User: How can a nanobody grip a site where exposed hydrophobic side chains sit among arginines and loop backbone that needs hydrogen bonds? The target is a DUF433 domain-containing protein.

Target: MREDLLKRIETNPKVMLGKPVIRGTRLTVEIILEKLSSGMTPEEIQMEYPFIQADDIRAALLYASEFLSLTGEYTIN

Starting nanobody: QVQLQESGGGLEQPGGSLRLSCATSGVILDDWVTGWYRQAPGKQRELVATFGLDGRIDYADFVEGRFTISRDNAKNTVYLQMNGLRPEDTAVYYCHAFFQSDDQDDFDSYWGQGTQVTVSS

Here is the predicted structure of the unmutated complex.
């Protein structure tokens, strides 16, 4: 389940300057998080981006959580 | 300028087959995310299948291998082959096309008018 969700997120230097996106699209994890933070529900996001499934939104959240976890483990300033 | 026209709906028996077509104009299929959606009476519109960038295809779980999305770039047409039809597949089926530029605030989203699929109970 967790590993299957992360497979929904891709990075490619040629797509959105390498920002993580929902696979097969140009829709970034960043914009999904911005929409959620502005108070949009997952259902409202799916109305704006109909190709996005609920698990894509969960995957974006999981990706961000993993990024924060890895940043704490690997980053030494 | 962008137009999507669905066709191929109709009345079918359980276990039967239909092929939906979405003729597009003003769309470059390689650059747009396209897909099929359906809306049954009293329900919200739901994703059926998408044809993403790089040829990536996704299906809703309820499809269970019964439907196949495809496209023919030479004809600017997206298809949905529907096999093993069930009464719960009864809905209006819509084609959708979405373009996102490098600027995330700059996107285009278009819906067709829909085609009715009815599967007898």

Expert: It has to combine nonpolar packing with polar pairing. Initially, the framework and CDRs surround target Pro50 and Phe51, while CDR2 and CDR3 meet the target loop from Arg23 to Arg26. Numbering is sequential along each chain, not an antibody scheme. None of these binders has been made or assayed; structures and outcomes alike are predictions.

User: What does mutating binder Tyr59 to Ile do?

Expert: This CDR2 tyrosine has no lasting target contact, and the mutant scores level with the start, which remains the parent sequence. Isoleucine finds no partner either.

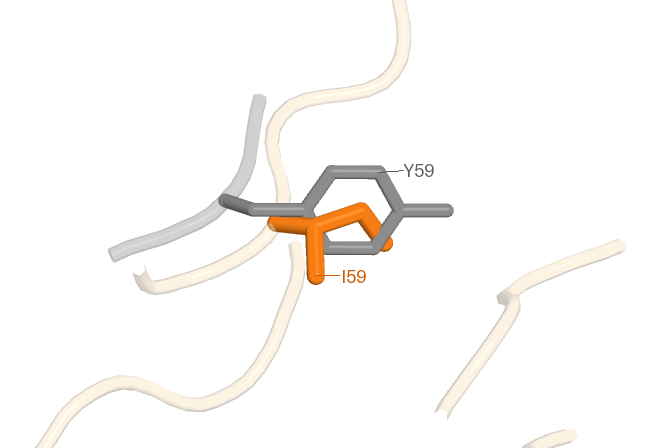
Tyr59 to Ile, old side chain gray and new orange; target residues, blue elsewhere, are too distant to appear. The close-ups each come from a single predicted structure, whose polar contacts are dashed; a bond that most other predictions lack is treated as absent in the text.

User: And Leu53 to Tyr, Asp102 to Gln and Gln104 to Val?

Expert: Leu53 in CDR2 lies along target Gly24, Thr25 and Arg26. In CDR3, Asp102 pairs with target Arg26, and Gln104 meets target Met16, Thr28 and Ile31. The mutant scores below the parent. Tyr53 adds target Val15, perhaps too little to offset the lost CDR3 contacts.

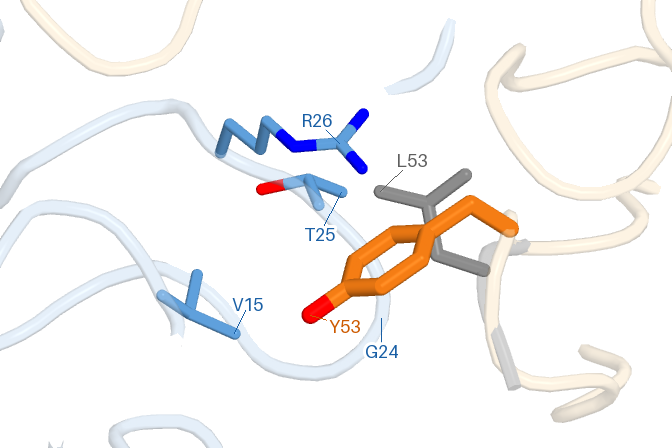
Leu53 to Tyr beside target Val15, Gly24, Thr25 and Arg26.

User: What about Arg56 to Tyr?

Expert: Arg56 in CDR2 forms a salt bridge with target Glu10 and leans on target Arg23. The mutation is expected to help and is carried forward. Tyr56 lies against target Arg23 and Gly24; a neutral ring probably suits that arginine better than another positive charge does.

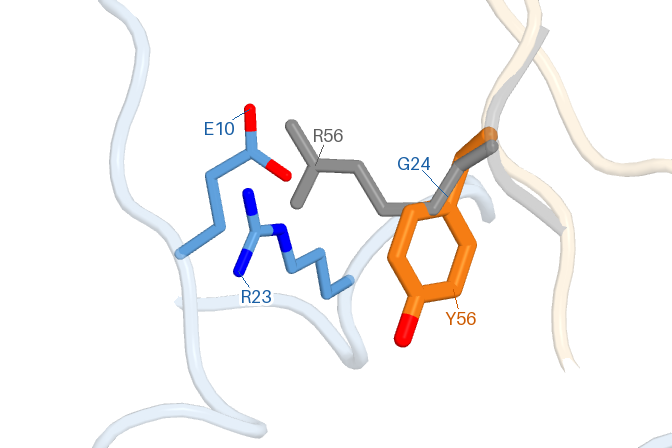
Arg56 to Tyr with target Glu10, Arg23 and Gly24.

User: Val33 to Ile, Asp54 to Gly and Gln104 to Gly?

Expert: Val33 in CDR1 touches target Thr25 and Phe51, Asp54 has no stable partner, and Gln104 hydrogen-bonds to target Arg26 and Thr28. This mutant scores above the parent and replaces it. Ile33 keeps both neighbours, possibly filling the space better, while Gly104 gives up those bonds. Binder Asp58 gains a salt bridge to target Arg8. No single mutation can be credited.

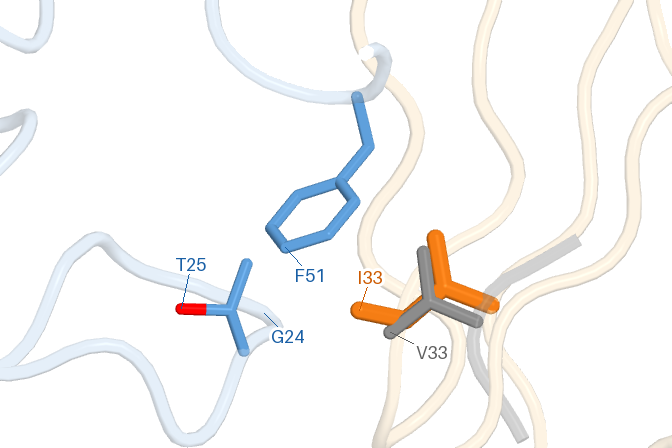
Val33 to Ile near target Gly24, Thr25 and Phe51.

User: How does Asp103 to Leu fare?

Expert: Asp103 in CDR3 only grazes target Met16. No real change is predicted, so the parent stays. Leucine remains just as peripheral.

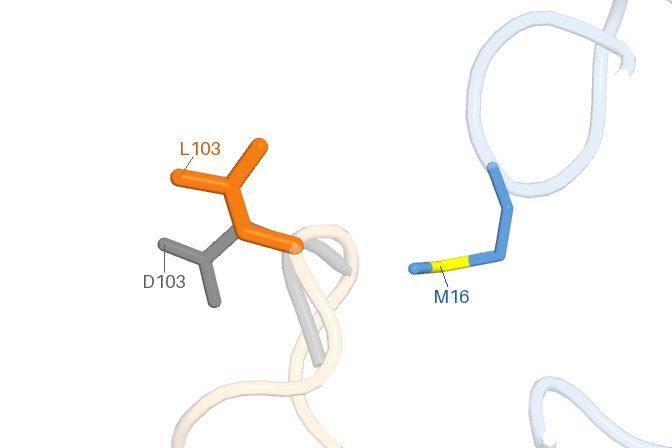
Asp103 to Leu beside target Met16.

User: Asp31 to Glu, Ile33 to Val and Ser101 to Val?

Expert: Asp31 and Ser101 brush target Arg26, while Ile33 contacts target Thr25 and Phe51. Together these are expected to hurt greatly. Val33 keeps its partners, but both light contacts vanish and binder Phe98 leaves target Tyr49, suggesting a wider disturbance.

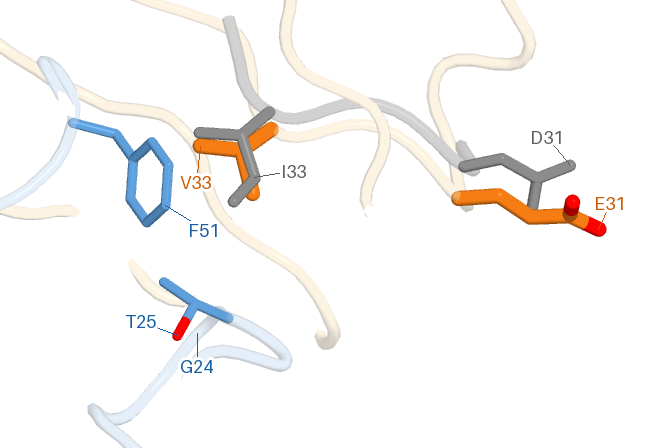
Ile33 to Val and Asp31 to Glu, with target Thr25 and Phe51.

User: Tyr56 to Leu, Gln100 to Glu and Phe107 to Met?

Expert: Tyr56 covers target Arg23 and Gly24, Gln100's backbone bonds to target Arg26, and Phe107 skims target Glu48. The result scores below the parent. Leu56 keeps the same neighbours and Met107 reaches target Tyr49, but Glu100 loses the backbone bond, which may contribute.

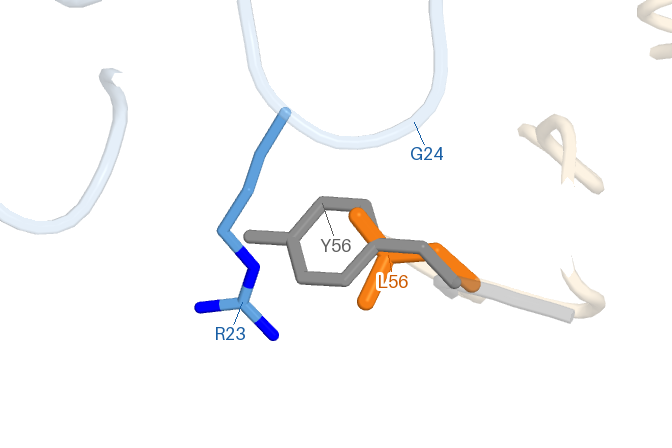
Tyr56 to Leu against target Arg23 and Gly24.

User: What of Tyr59 to Leu?

Expert: Tyr59 now hydrogen-bonds to target Gln53 through its backbone. The mutant scores about the same and is not kept. Leucine preserves the bond, presumably because it needs no particular side chain.

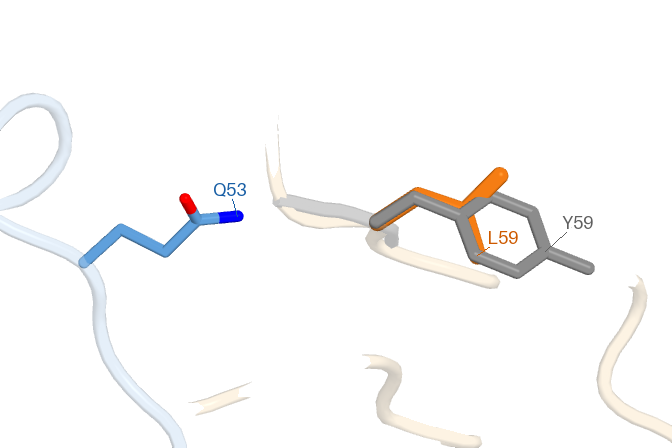
Tyr59 to Leu beside target Gln53.

User: Asp102 to Glu, Asp105 to Ser and Phe107 to Asp?

Expert: Asp102 pairs with target Arg26, Asp105 has no persistent contact, and Phe107 skims target Glu48. This CDR3 combination is expected to help and becomes the parent sequence. The new residues touch the target lightly at most, but binder Asp31 takes over the Arg26 salt bridge, and Gln100 adds a bond to that arginine's backbone. This rearrangement may explain the gain.

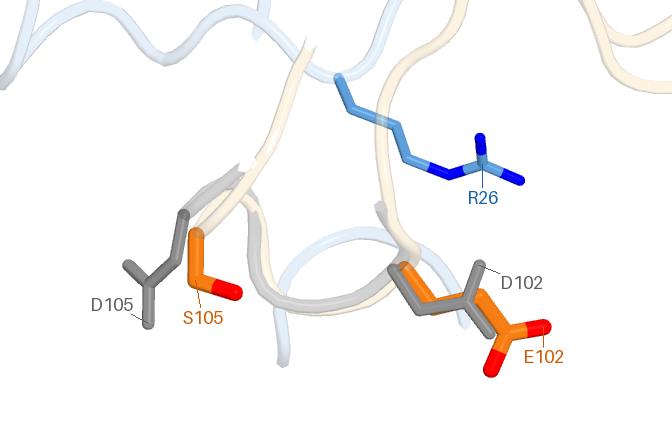
Asp102 to Glu and Asp105 to Ser, with target Arg26.

User: Phe98 to Leu, Gly104 to Lys and Asp107 to Leu?

Expert: Phe98 in CDR3 spans target Tyr49, Pro50 and Phe51; Gly104 and Asp107 graze target Met16 and Tyr49 respectively. The mutant scores below the parent. Leu107 rests on Tyr49 and Lys104 finds no partner, while Leu98 reaches only Phe51, probably covering this hydrophobic patch less well.

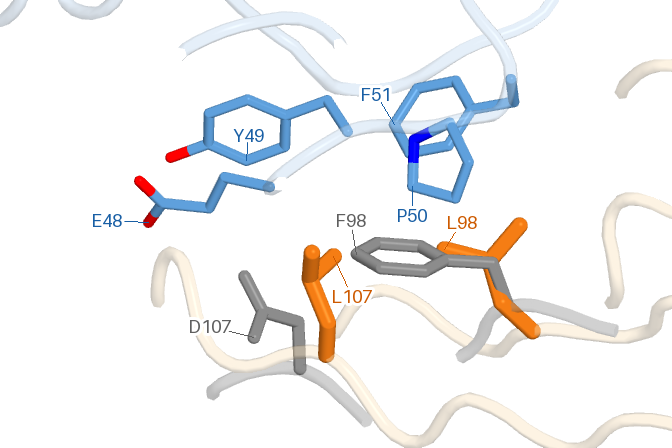
Phe98 to Leu and Asp107 to Leu, with target Glu48 through Phe51.

User: Tyr56 to Leu, Tyr59 to His and Gln100 to Glu?

Expert: Tyr56 lies on target Arg23 and Gly24, Tyr59 bonds to target Gln53, and Gln100 holds target Arg26. The trio scores far below the parent. Leu56 keeps its neighbours, His59 disengages, and Glu100 shifts a bond to target Leu27. Salt bridges to target Arg8 and Arg26 also disappear, a plausible cost.

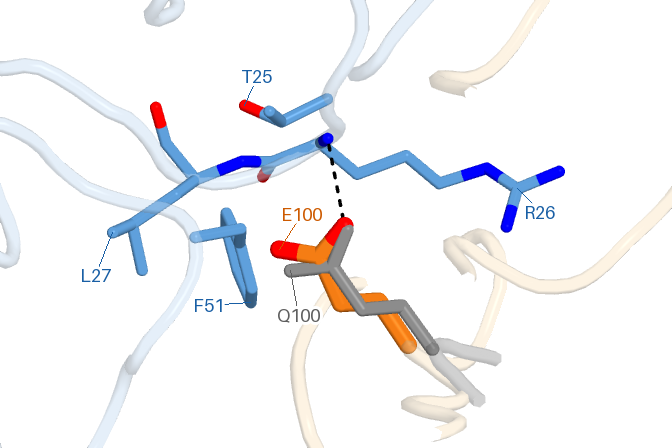
Gln100 to Glu among target Thr25, Arg26, Leu27 and Phe51.

User: Leu53 to Ser, Tyr56 to Glu and Asp103 to Leu?

Expert: Leu53 and Tyr56 together cover target Arg23 through Arg26, and Asp103 brushes target Met16. These mutations are expected to hurt badly. Ser53 hydrogen-bonds to target Gly24 but loses the packing, and Glu56 sits near target Glu10, where repulsion is likely.

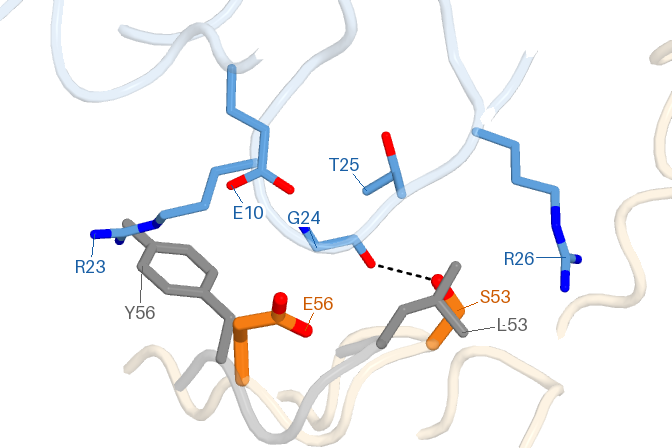
Leu53 to Ser and Tyr56 to Glu, with target Glu10 and Arg23 through Arg26.

User: Ile33 to Val, Ile57 to Leu and Asp58 to Asn?

Expert: Ile33 meets target Thr25 and Phe51, and Ile57 lacks a regular partner. Asp58 in CDR2 bonds to target Arg8 and Gln53, though close to target Asp56. This mutant scores below the parent. Val33 keeps its contacts, but neutral Asn58 merely brushes Gln53, so the lost salt bridge may outweigh any relief from repulsion.

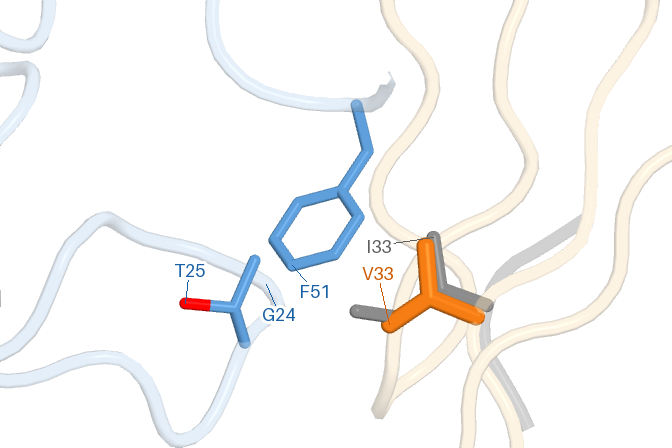
Ile33 to Val near target Gly24, Thr25 and Phe51.

User: Ile33 to Val, Tyr56 to Arg and Glu102 to Asp?

Expert: Ile33 touches target Thr25 and Phe51, Tyr56 covers target Arg23 and Gly24, and Glu102 skims target Met16 and Arg26. Restoring these starting residues is expected to hurt greatly. Salt bridges to target Glu10 and Arg26 form, but Arg56 again puts positive charge beside Arg23, probably part of the penalty.

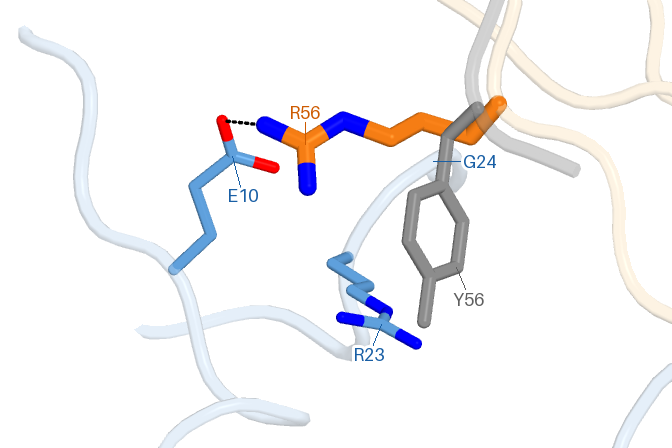
Tyr56 to Arg with target Glu10, Arg23 and Gly24.

User: Gly52 to Asp, Leu53 to Gln and Ser101 to Thr?

Expert: Gly52 grazes target Gly24, Ser101 grazes target Arg26, and Leu53 lies along both. The mutant scores far below the parent. Asp52 presses on Gly24, Gln53 bonds to Arg26's backbone, and framework Tyr37 loses its bond to target Pro50. A side chain replacing glycine may push the binder out of position.

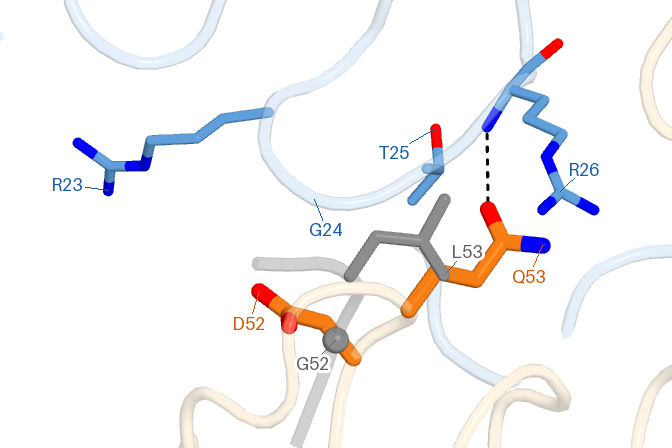
Leu53 to Gln and Gly52 to Asp along target Arg23 through Arg26.

User: Leu53 to Ile, Phe98 to Leu and Asp103 to Ala?

Expert: Leu53 follows target Gly24 through Arg26, Phe98 spans target Tyr49 through Phe51, and Asp103 brushes target Met16. The set is expected to hurt. Ile53 and Ala103 retain their contacts, whereas Leu98 again reaches only Phe51, making the missing ring the likeliest cause.

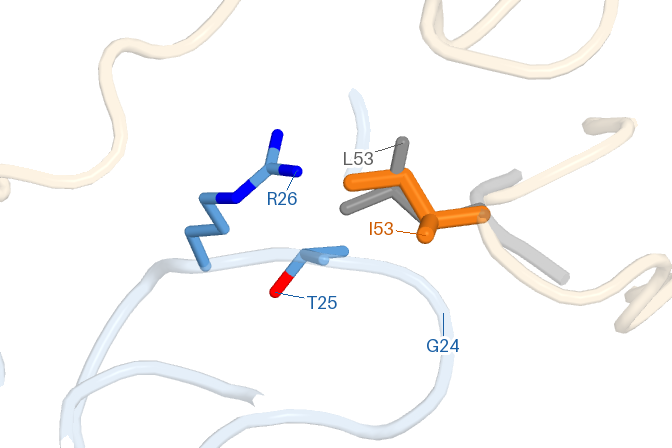
Leu53 to Ile beside target Gly24, Thr25 and Arg26.

User: Tyr56 to Arg, Asp58 to Asn and Gln100 to Leu?

Expert: Tyr56 rests on target Arg23, Asp58 pairs with target Arg8, and Gln100 bonds to target Arg26. This scores far below the parent. Arg56 faces a like charge, Asn58 loses the salt bridge, and Leu100 trades a hydrogen bond for contact with target Leu27. All three arginines seem less well accommodated.

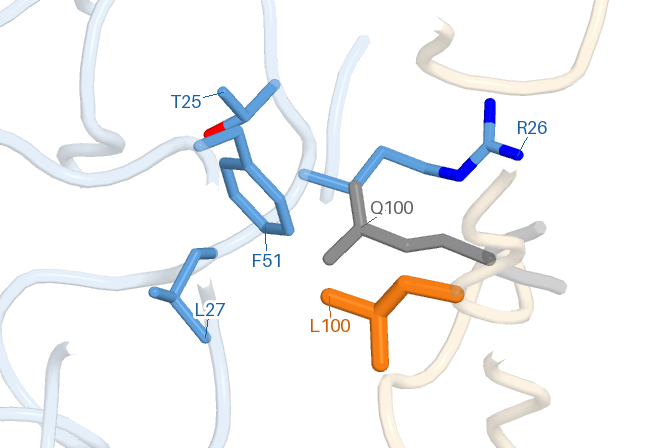
Gln100 to Leu among target Thr25, Arg26, Leu27 and Phe51.

User: Asp31 to Glu, Leu53 to Ala and Tyr56 to Met?

Expert: Asp31 pairs with target Arg26, while Leu53 and Tyr56 cover target Arg23 through Arg26. The combination is expected to hurt substantially. Met56 keeps its neighbours, but Glu31 disengages and Ala53 reaches only target Gly24, probably leaving Arg26 poorly held.

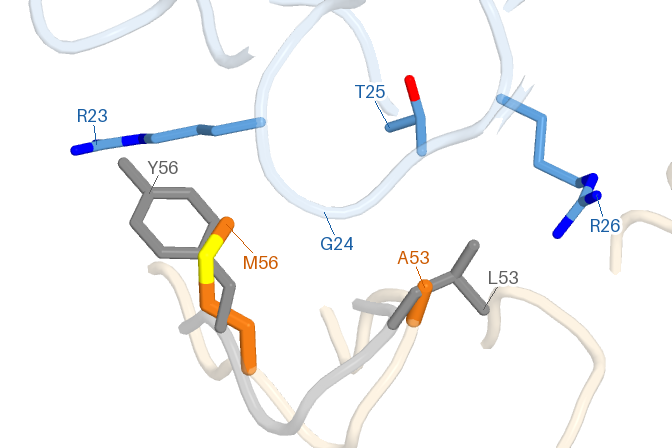
Leu53 to Ala and Tyr56 to Met along target Arg23 through Arg26.

User: And Leu53 to Arg?

Expert: Leu53 lies along target Gly24 through Arg26, with a backbone bond to Gly24. The mutant scores on a par with the parent, which stays. Arg53 keeps that bond and much of the packing, so its long stem may substitute for leucine despite the like charge of target Arg26.

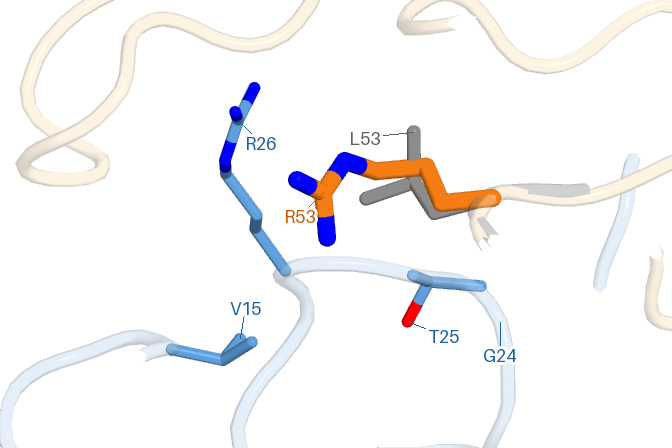
Leu53 to Arg beside target Val15, Gly24, Thr25 and Arg26.

User: Which design is best overall?

Expert: The current parent sequence, which scores far above the start: QVQLQESGGGLEQPGGSLRLSCATSGVILDDWITGWYRQAPGKQRELVATFGLGGYIDYADFVEGRFTISRDNAKNTVYLQMNGLRPEDTAVYYCHAFFQSEDGSDDDSYWGQGTQVTVSS

It carries Val33 to Ile, Asp54 to Gly, Arg56 to Tyr, Asp102 to Glu, Gln104 to Gly, Asp105 to Ser and Phe107 to Asp, and its interface is predicted with confidence.

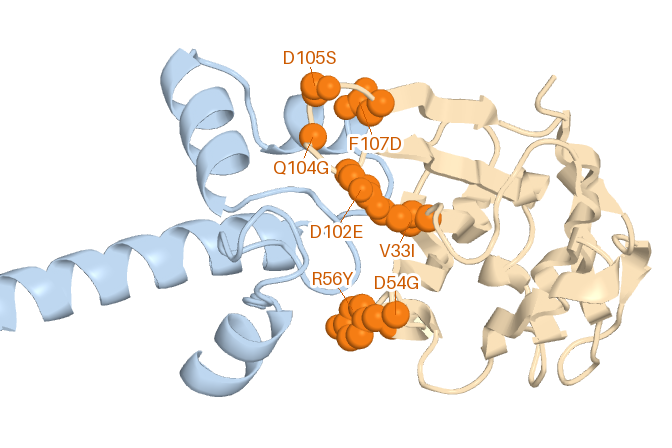
The final complex, target pale blue and binder pale orange, with changed side chains as orange spheres.

User: So what does this target want?

Expert: The predictions favor enclosing target Pro50 and Phe51 with binder Ile33, Tyr37, Leu47, Thr50, His96, Trp111 and an aromatic Phe98. For the target's arginines, they favor binder Tyr56 against Arg23, acidic Asp58 opposite Arg8, and acidic Asp31 with hydrogen-bonding Gln100 at Arg26. Only Tyr56's benefit is isolated; the other preferences are inferred from contacts and combined mutations.

Binder position 53 appears to want a side chain long enough to pack, while 59 and 103 tolerate the single changes tried. The predictions argue against charge at binder position 56 and, less certainly, against shrinking 33, 53 or 98, lengthening Asp31, neutralizing Asp58 or crowding Gly52.